# Tuning a nanobody against a GGDEF domain-containing protein

The target is a GGDEF domain-containing protein from *Liquorilactobacillus nagelii*.

Target sequence: MMIDLDNFKRVNDQFGHLEGNHLLQAFAKKLRLYFEVRYHEKVRVFRFGGEEFCIVLKGVTIDDAYATIWEFEELLKKEDYLTTGGQSVVISFSGGIARADPENNIHEAIRNADAAVYLAKSNGRAQIICPDCSID

Starting nanobody, numbered sequentially along the chain: EVQLVESGGGLVQPGGSLRLSCTASGMTGDLLAMGWYRQAPGNQRELAATIFNNGRTYYADSVKGRFTISRDKNTVYLQMNSLKPEDTAVYYCHLLVRDDGGQPADYWGQGTQVTVSS

All structures and effects on binding described here come from computation, and none has been measured.

## CDR2 and the target's helical face

The first step is N53A, in CDR2, where the binder's Asn53 only grazes target Glu108 and Asn112. The variant is a poorer predicted binder, so the starting design remains the incumbent, meaning the best design so far. No reliable pose emerges with alanine. Such light contacts do not explain the loss, though the asparagine may help shape the loop or suit its polar surroundings.

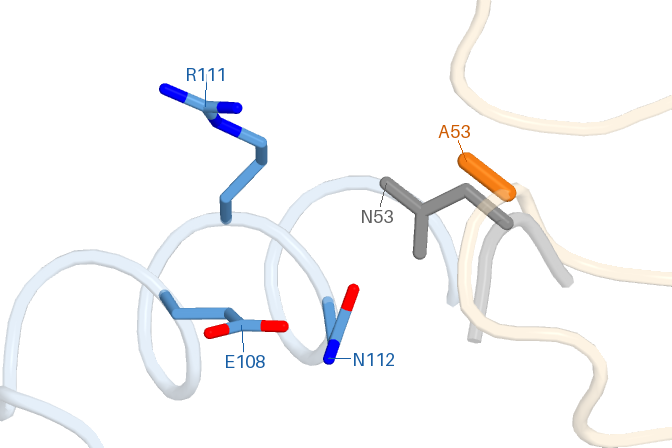
N53A beside target Glu108, Arg111 and Asn112, with the old side chain in gray, the new one in orange and target residues in blue. Here and below, any dashes link polar atoms that lie close in one sampled model; a bond that most other predictions lack is treated as absent in the text.

Next door, F52L replaces a binder ring that rests against target Ala115, Ala116, Leu119 and Pro131. Predicted affinity decreases sharply, and the nanobody can no longer be placed with confidence. Leucine is also hydrophobic, so this nonpolar patch probably needs the reach and flat shape of phenylalanine as well.

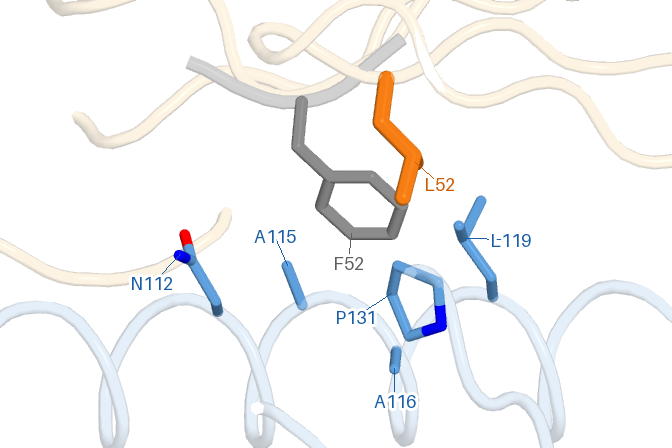
F52L with target Asn112, Ala115, Ala116, Leu119 and Pro131.

## CDR3 beside target Tyr118

P104K changes a CDR3 proline that lies against target Tyr118. This is predicted to improve binding, and the variant becomes the incumbent. Lys104 keeps the tyrosine contact and adds a salt bridge to target Asp114. Lysine plausibly fits because its hydrocarbon stem can lie along the ring while its charged tip reaches the carboxylate. That appears to outweigh two side effects: binder Arg98 now sits near the similarly charged target Arg111, and binder Asp61 stops packing against target Asp136.

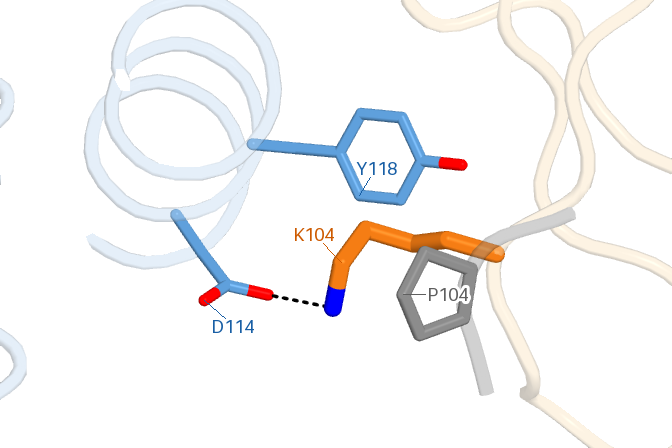
P104K with target Asp114 and Tyr118.

## CDR2 and the target loop around Pro131

T57S removes a methyl group from binder Thr57, which just brushes target Pro131. The replacement is predicted to be tolerated, with no real gain, and is not carried forward. Serine makes the same marginal contact, while binder Lys104 settles against target Asp114. The methyl group seems to contribute little in this design.

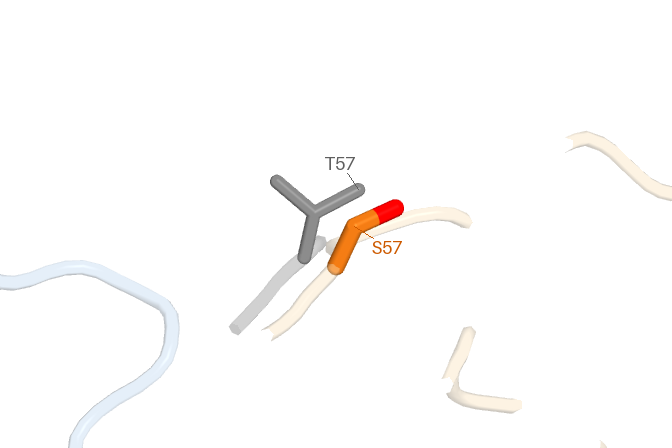
T57S, with no target residue near enough to be drawn.

F52L is now tried on the incumbent carrying P104K, where binder Phe52 still covers target Ala115, Ala116, Leu119 and Pro131. The result is a poorer predicted binder. Leu52 meets target Ala115, Tyr118 and Leu119 in a shifted pose, and binder Asp30, Leu32 and Ala33 pick up target Arg111, Asp114 and Tyr118, respectively. In exchange, framework Tyr37 leaves target Ser122, and framework Leu47 loses its packing and backbone hydrogen bond with target Asn123. The ring may hold the nanobody at an angle that lets its framework engage.

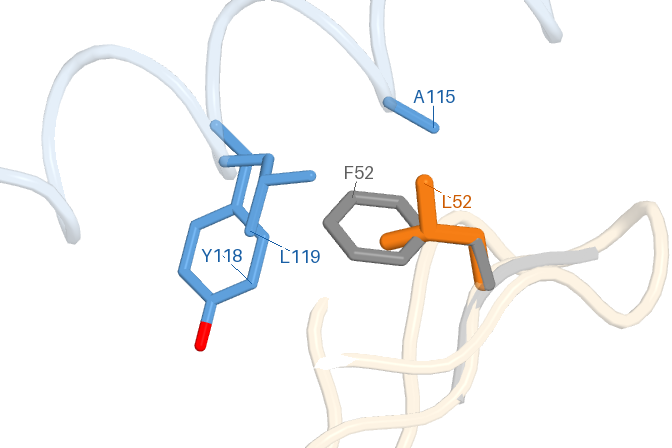
F52L with target Ala115, Tyr118 and Leu119, the old binder laid onto the new pose.

Y58W enlarges the CDR2 aromatic that sits against target Ile129. Predicted affinity increases, making P104K+Y58W the incumbent. Trp58 has the same partner, and its broader ring probably covers the branched isoleucine more fully. Some benefit may be indirect: binder Tyr37 gains a hydrogen bond to target Ser122, binder Lys104 packs against target Asp114, and binder Arg98 is no longer close to the charge of target Arg111.

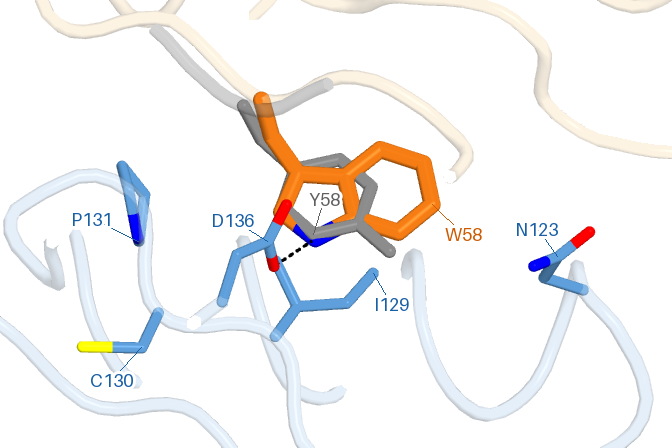
Y58W with target Asn123, Ile129, Cys130, Pro131 and Asp136.

## The nonpolar contacts around target Ala115

L96W puts tryptophan in CDR3, where binder Leu96 nestles against target Ala115 and Tyr118. It is predicted to be severely damaging, and the incumbent stays. With no dependable pose there are no new contacts to inspect, but a likely reading is that the space against this helix is too tight for a rigid double ring.

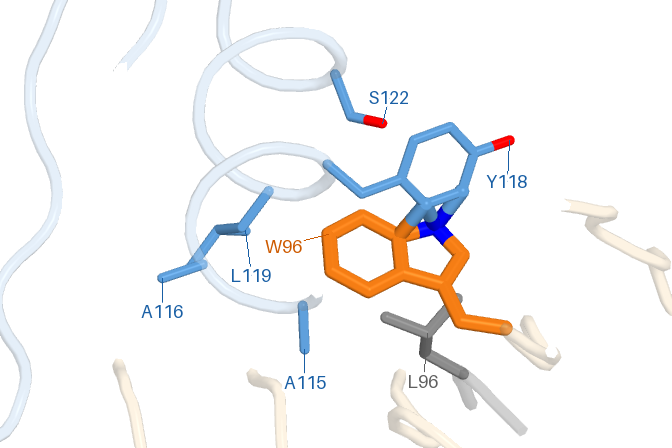
L96W with target Ala115, Ala116, Tyr118, Leu119 and Ser122.

The next step applies F52L to P104K+Y58W, again replacing the binder ring that spans target Ala115, Ala116, Leu119 and Pro131. It is predicted to impair binding here too. Leu52 holds only Ala115 and Leu119 of that patch, and the pose shifts with the same trade as before: binder Asp30, Leu32 and Ala33 gain contacts while the framework lets go of target Ser122 and Asn123. Trp58 apparently cannot make up for the missing ring.

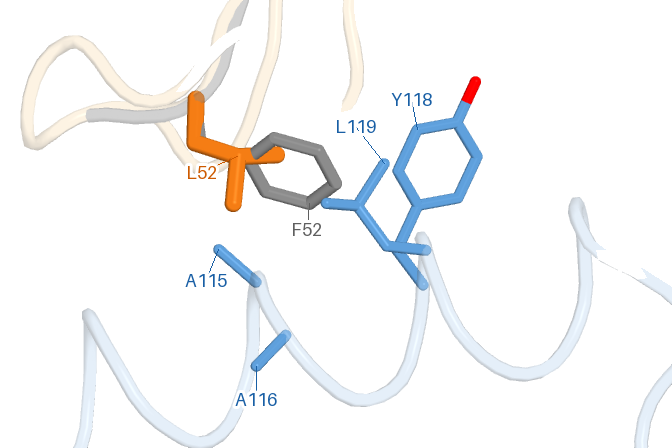
F52L with target Ala115, Ala116, Tyr118 and Leu119, the old binder laid onto the new pose.

In CDR1, L32F replaces a leucine touching target Arg111 and Ala115. The variant is a much poorer predicted binder and is dropped. Phe32 keeps both partners, but binder Tyr37 loses its hydrogen bond to target Ser122, and binder Arg98 loses its salt bridge to target Asp114 and ends up near the positive charge of target Arg111. The extra bulk may disturb polar contacts elsewhere even while the local packing looks intact.

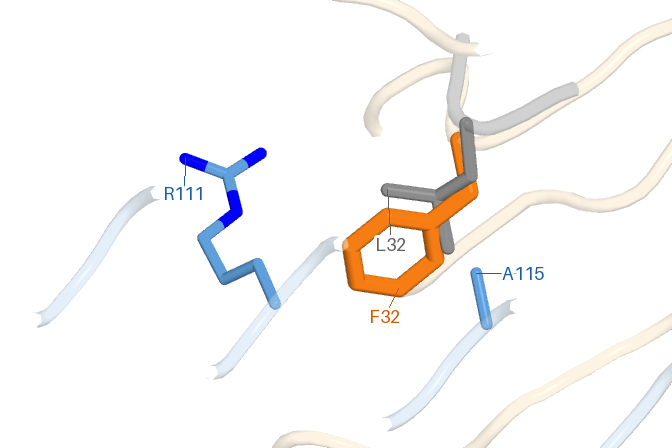
L32F with target Arg111 and Ala115.

## The flanks of CDR2 and CDR3

Y59L alters a CDR2 tyrosine with no consistent target contact. Predicted affinity is essentially unchanged, and the incumbent keeps its tyrosine. Leu59 finds no steady partner either, which probably explains the indifference. Elsewhere, binder Asp61 regains its packing against target Asp136, while binder Lys104 loses its packing against target Asp114.

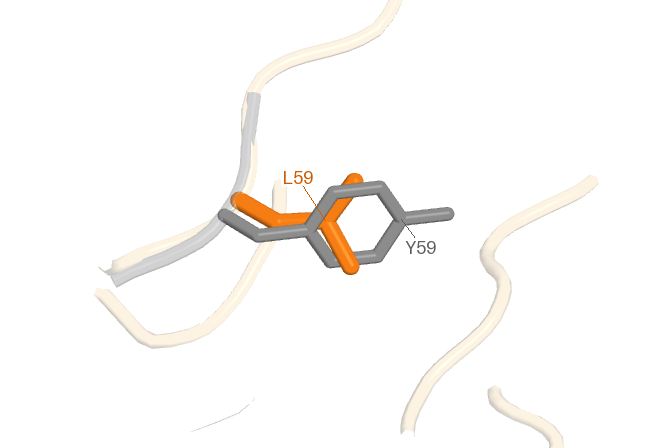
Y59L, with no target residue close enough to appear.

D106N swaps acid for amide at a CDR3 aspartate that both lies against target Tyr118 and hydrogen bonds to it. This is predicted to impair binding greatly, so Asp106 stays. Asn106 retains both interactions and binder Leu96 gains target Leu119, but binder Tyr37 loses its hydrogen bond and packing with target Ser122. A carboxylate generally accepts a stronger hydrogen bond than an amide does, which may matter alongside the framework loss. Still, the contacts only partly explain so large an effect.

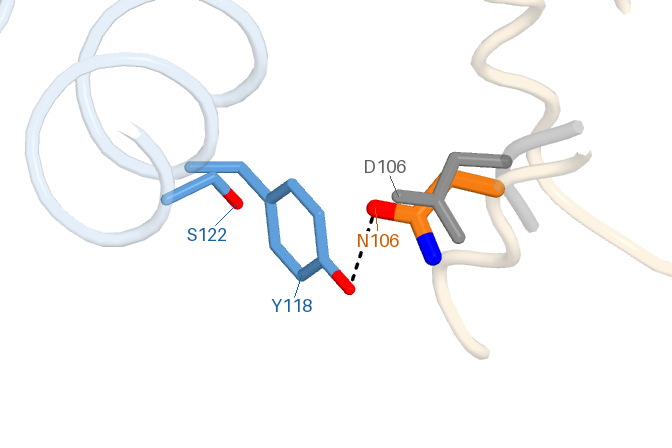
D106N with target Tyr118 and Ser122.

## Across CDR1 and CDR2

F52V puts a short, branched side chain in place of the binder ring over target Ala115, Ala116, Leu119 and Pro131. Predicted affinity decreases. The nanobody adopts a different pose, with Val52 touching only target Ala115 and Leu119. Like leucine, valine seems too small to bridge from the helix to the loop at target Pro131.

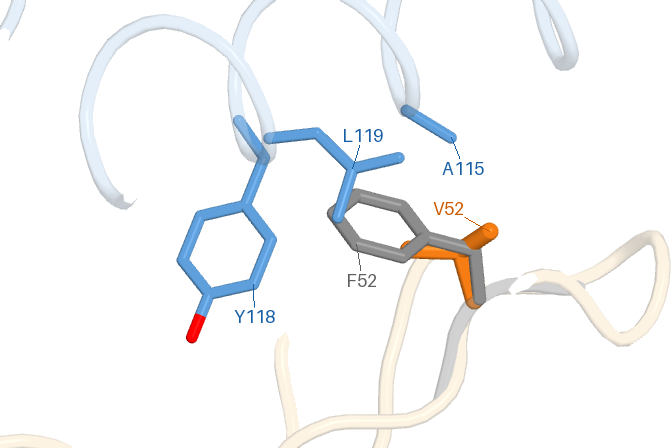
F52V with target Ala115, Tyr118 and Leu119, the old binder laid onto the new pose.

D30N neutralizes a CDR1 aspartate that has no lasting contact with the target. It is predicted to be tolerated but brings no advantage, and is not kept. Asn30 is similarly unengaged, and binder Leu32 loses its contact with target Arg111. The swap that was costly at binder position 106 is presumably harmless here because this carboxylate has no steady partner on the target.

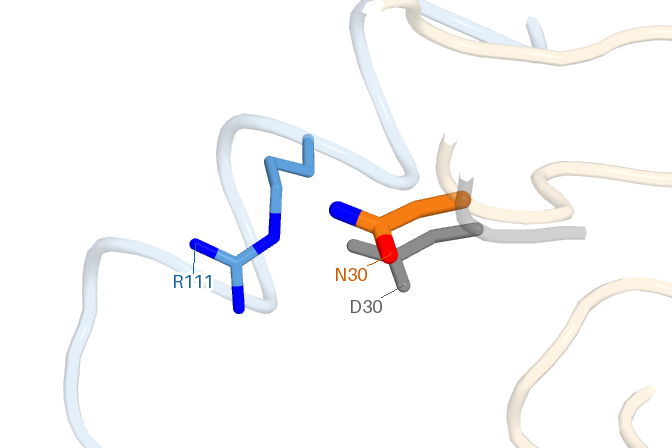
D30N with target Arg111.

F52R introduces a long, charged side chain where binder Phe52 meets target Ala115, Ala116, Leu119 and Pro131. This gives a far poorer predicted binder, with no trustworthy pose. Arginine has the reach, but burying its charge on a nonpolar patch is probably expensive. Together with leucine and valine, it suggests that the position needs both size and hydrophobicity.

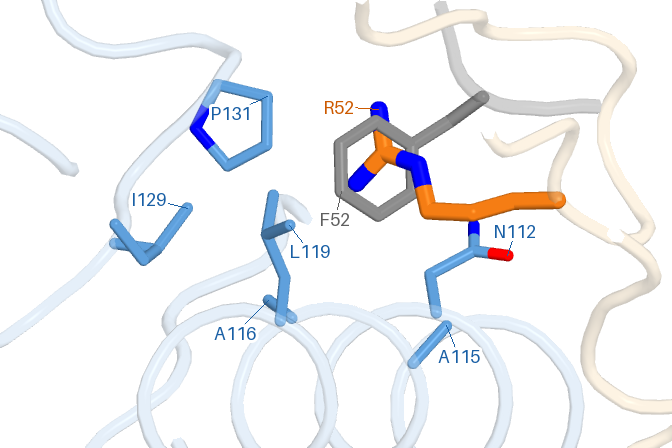
F52R with target Asn112, Ala115, Ala116, Leu119, Ile129 and Pro131.

R56A trims a CDR2 arginine that lies against target Asp132 and forms a salt bridge with it. The replacement is predicted to be advantageous and joins the incumbent. Ala56 only skims target Pro131 and Asp132, but neighboring binder Thr57 now forms hydrogen bonds with that aspartate, including a backbone-to-backbone one. Removing the long side chain likely lets the two loops approach, exchanging a flexible salt bridge for better-defined hydrogen bonds.

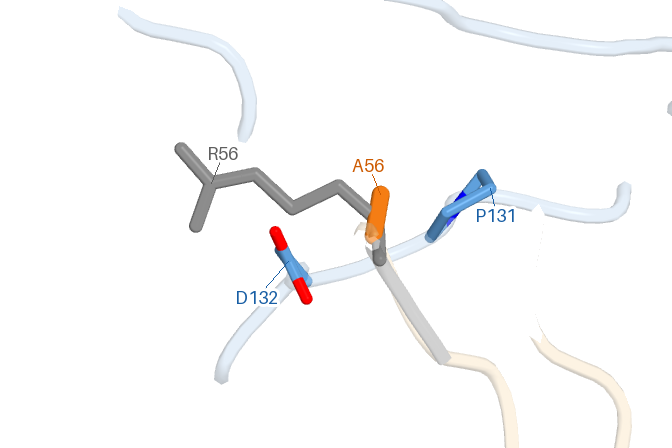
R56A with target Pro131 and Asp132.

## The interface as a whole

The best design is R56A+Y58W+P104K. It is a far better predicted binder than the starting nanobody, although confidence in its modelled interface is only moderate.

Final sequence: EVQLVESGGGLVQPGGSLRLSCTASGMTGDLLAMGWYRQAPGNQRELAATIFNNGATWYADSVKGRFTISRDKNTVYLQMNSLKPEDTAVYYCHLLVRDDGGQKADYWGQGTQVTVSS

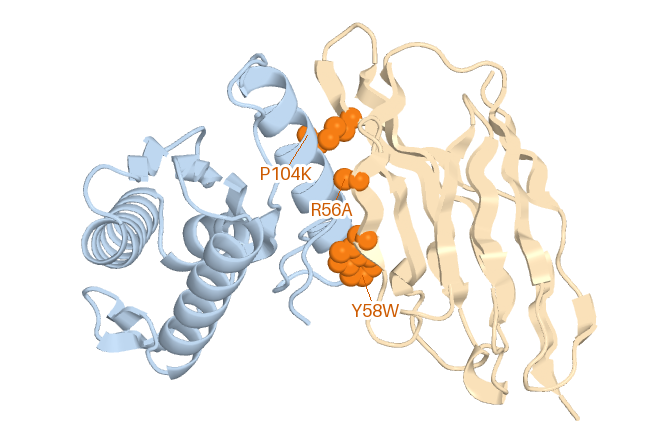
The whole final complex, with the target in pale blue, the binder in pale orange and the side chains of R56A+Y58W+P104K as orange spheres.

The predictions favor a closely fitted hydrophobic center. Binder Phe52 spans target Ala115, Ala116, Leu119 and Pro131, supported by leucines at binder positions 32 and 96, while tryptophan at 58 covers target Ile129.

Around that center, they favor specific polar partners: binder Lys104 reaching target Asp114 while lying on target Tyr118, and binder Asp106 hydrogen bonding to the same tyrosine. Binder Asn53 is worth keeping, and in the final model it hydrogen bonds to target Glu108. A small residue at binder position 56 appears to let Thr57 pair with target Asp132. The framework contacts from Tyr37 and Leu47 to target Ser122 and Asn123 also deserve protection, since several poorer predicted binders lose some of them.

On the binder, the predictions argue against smaller or charged residues at 52, bulky aromatics at 32 and 96, and an amide in place of the acid at 106. Positions 30 and 59 look more permissive, though the replacements tried there offer no predicted gain.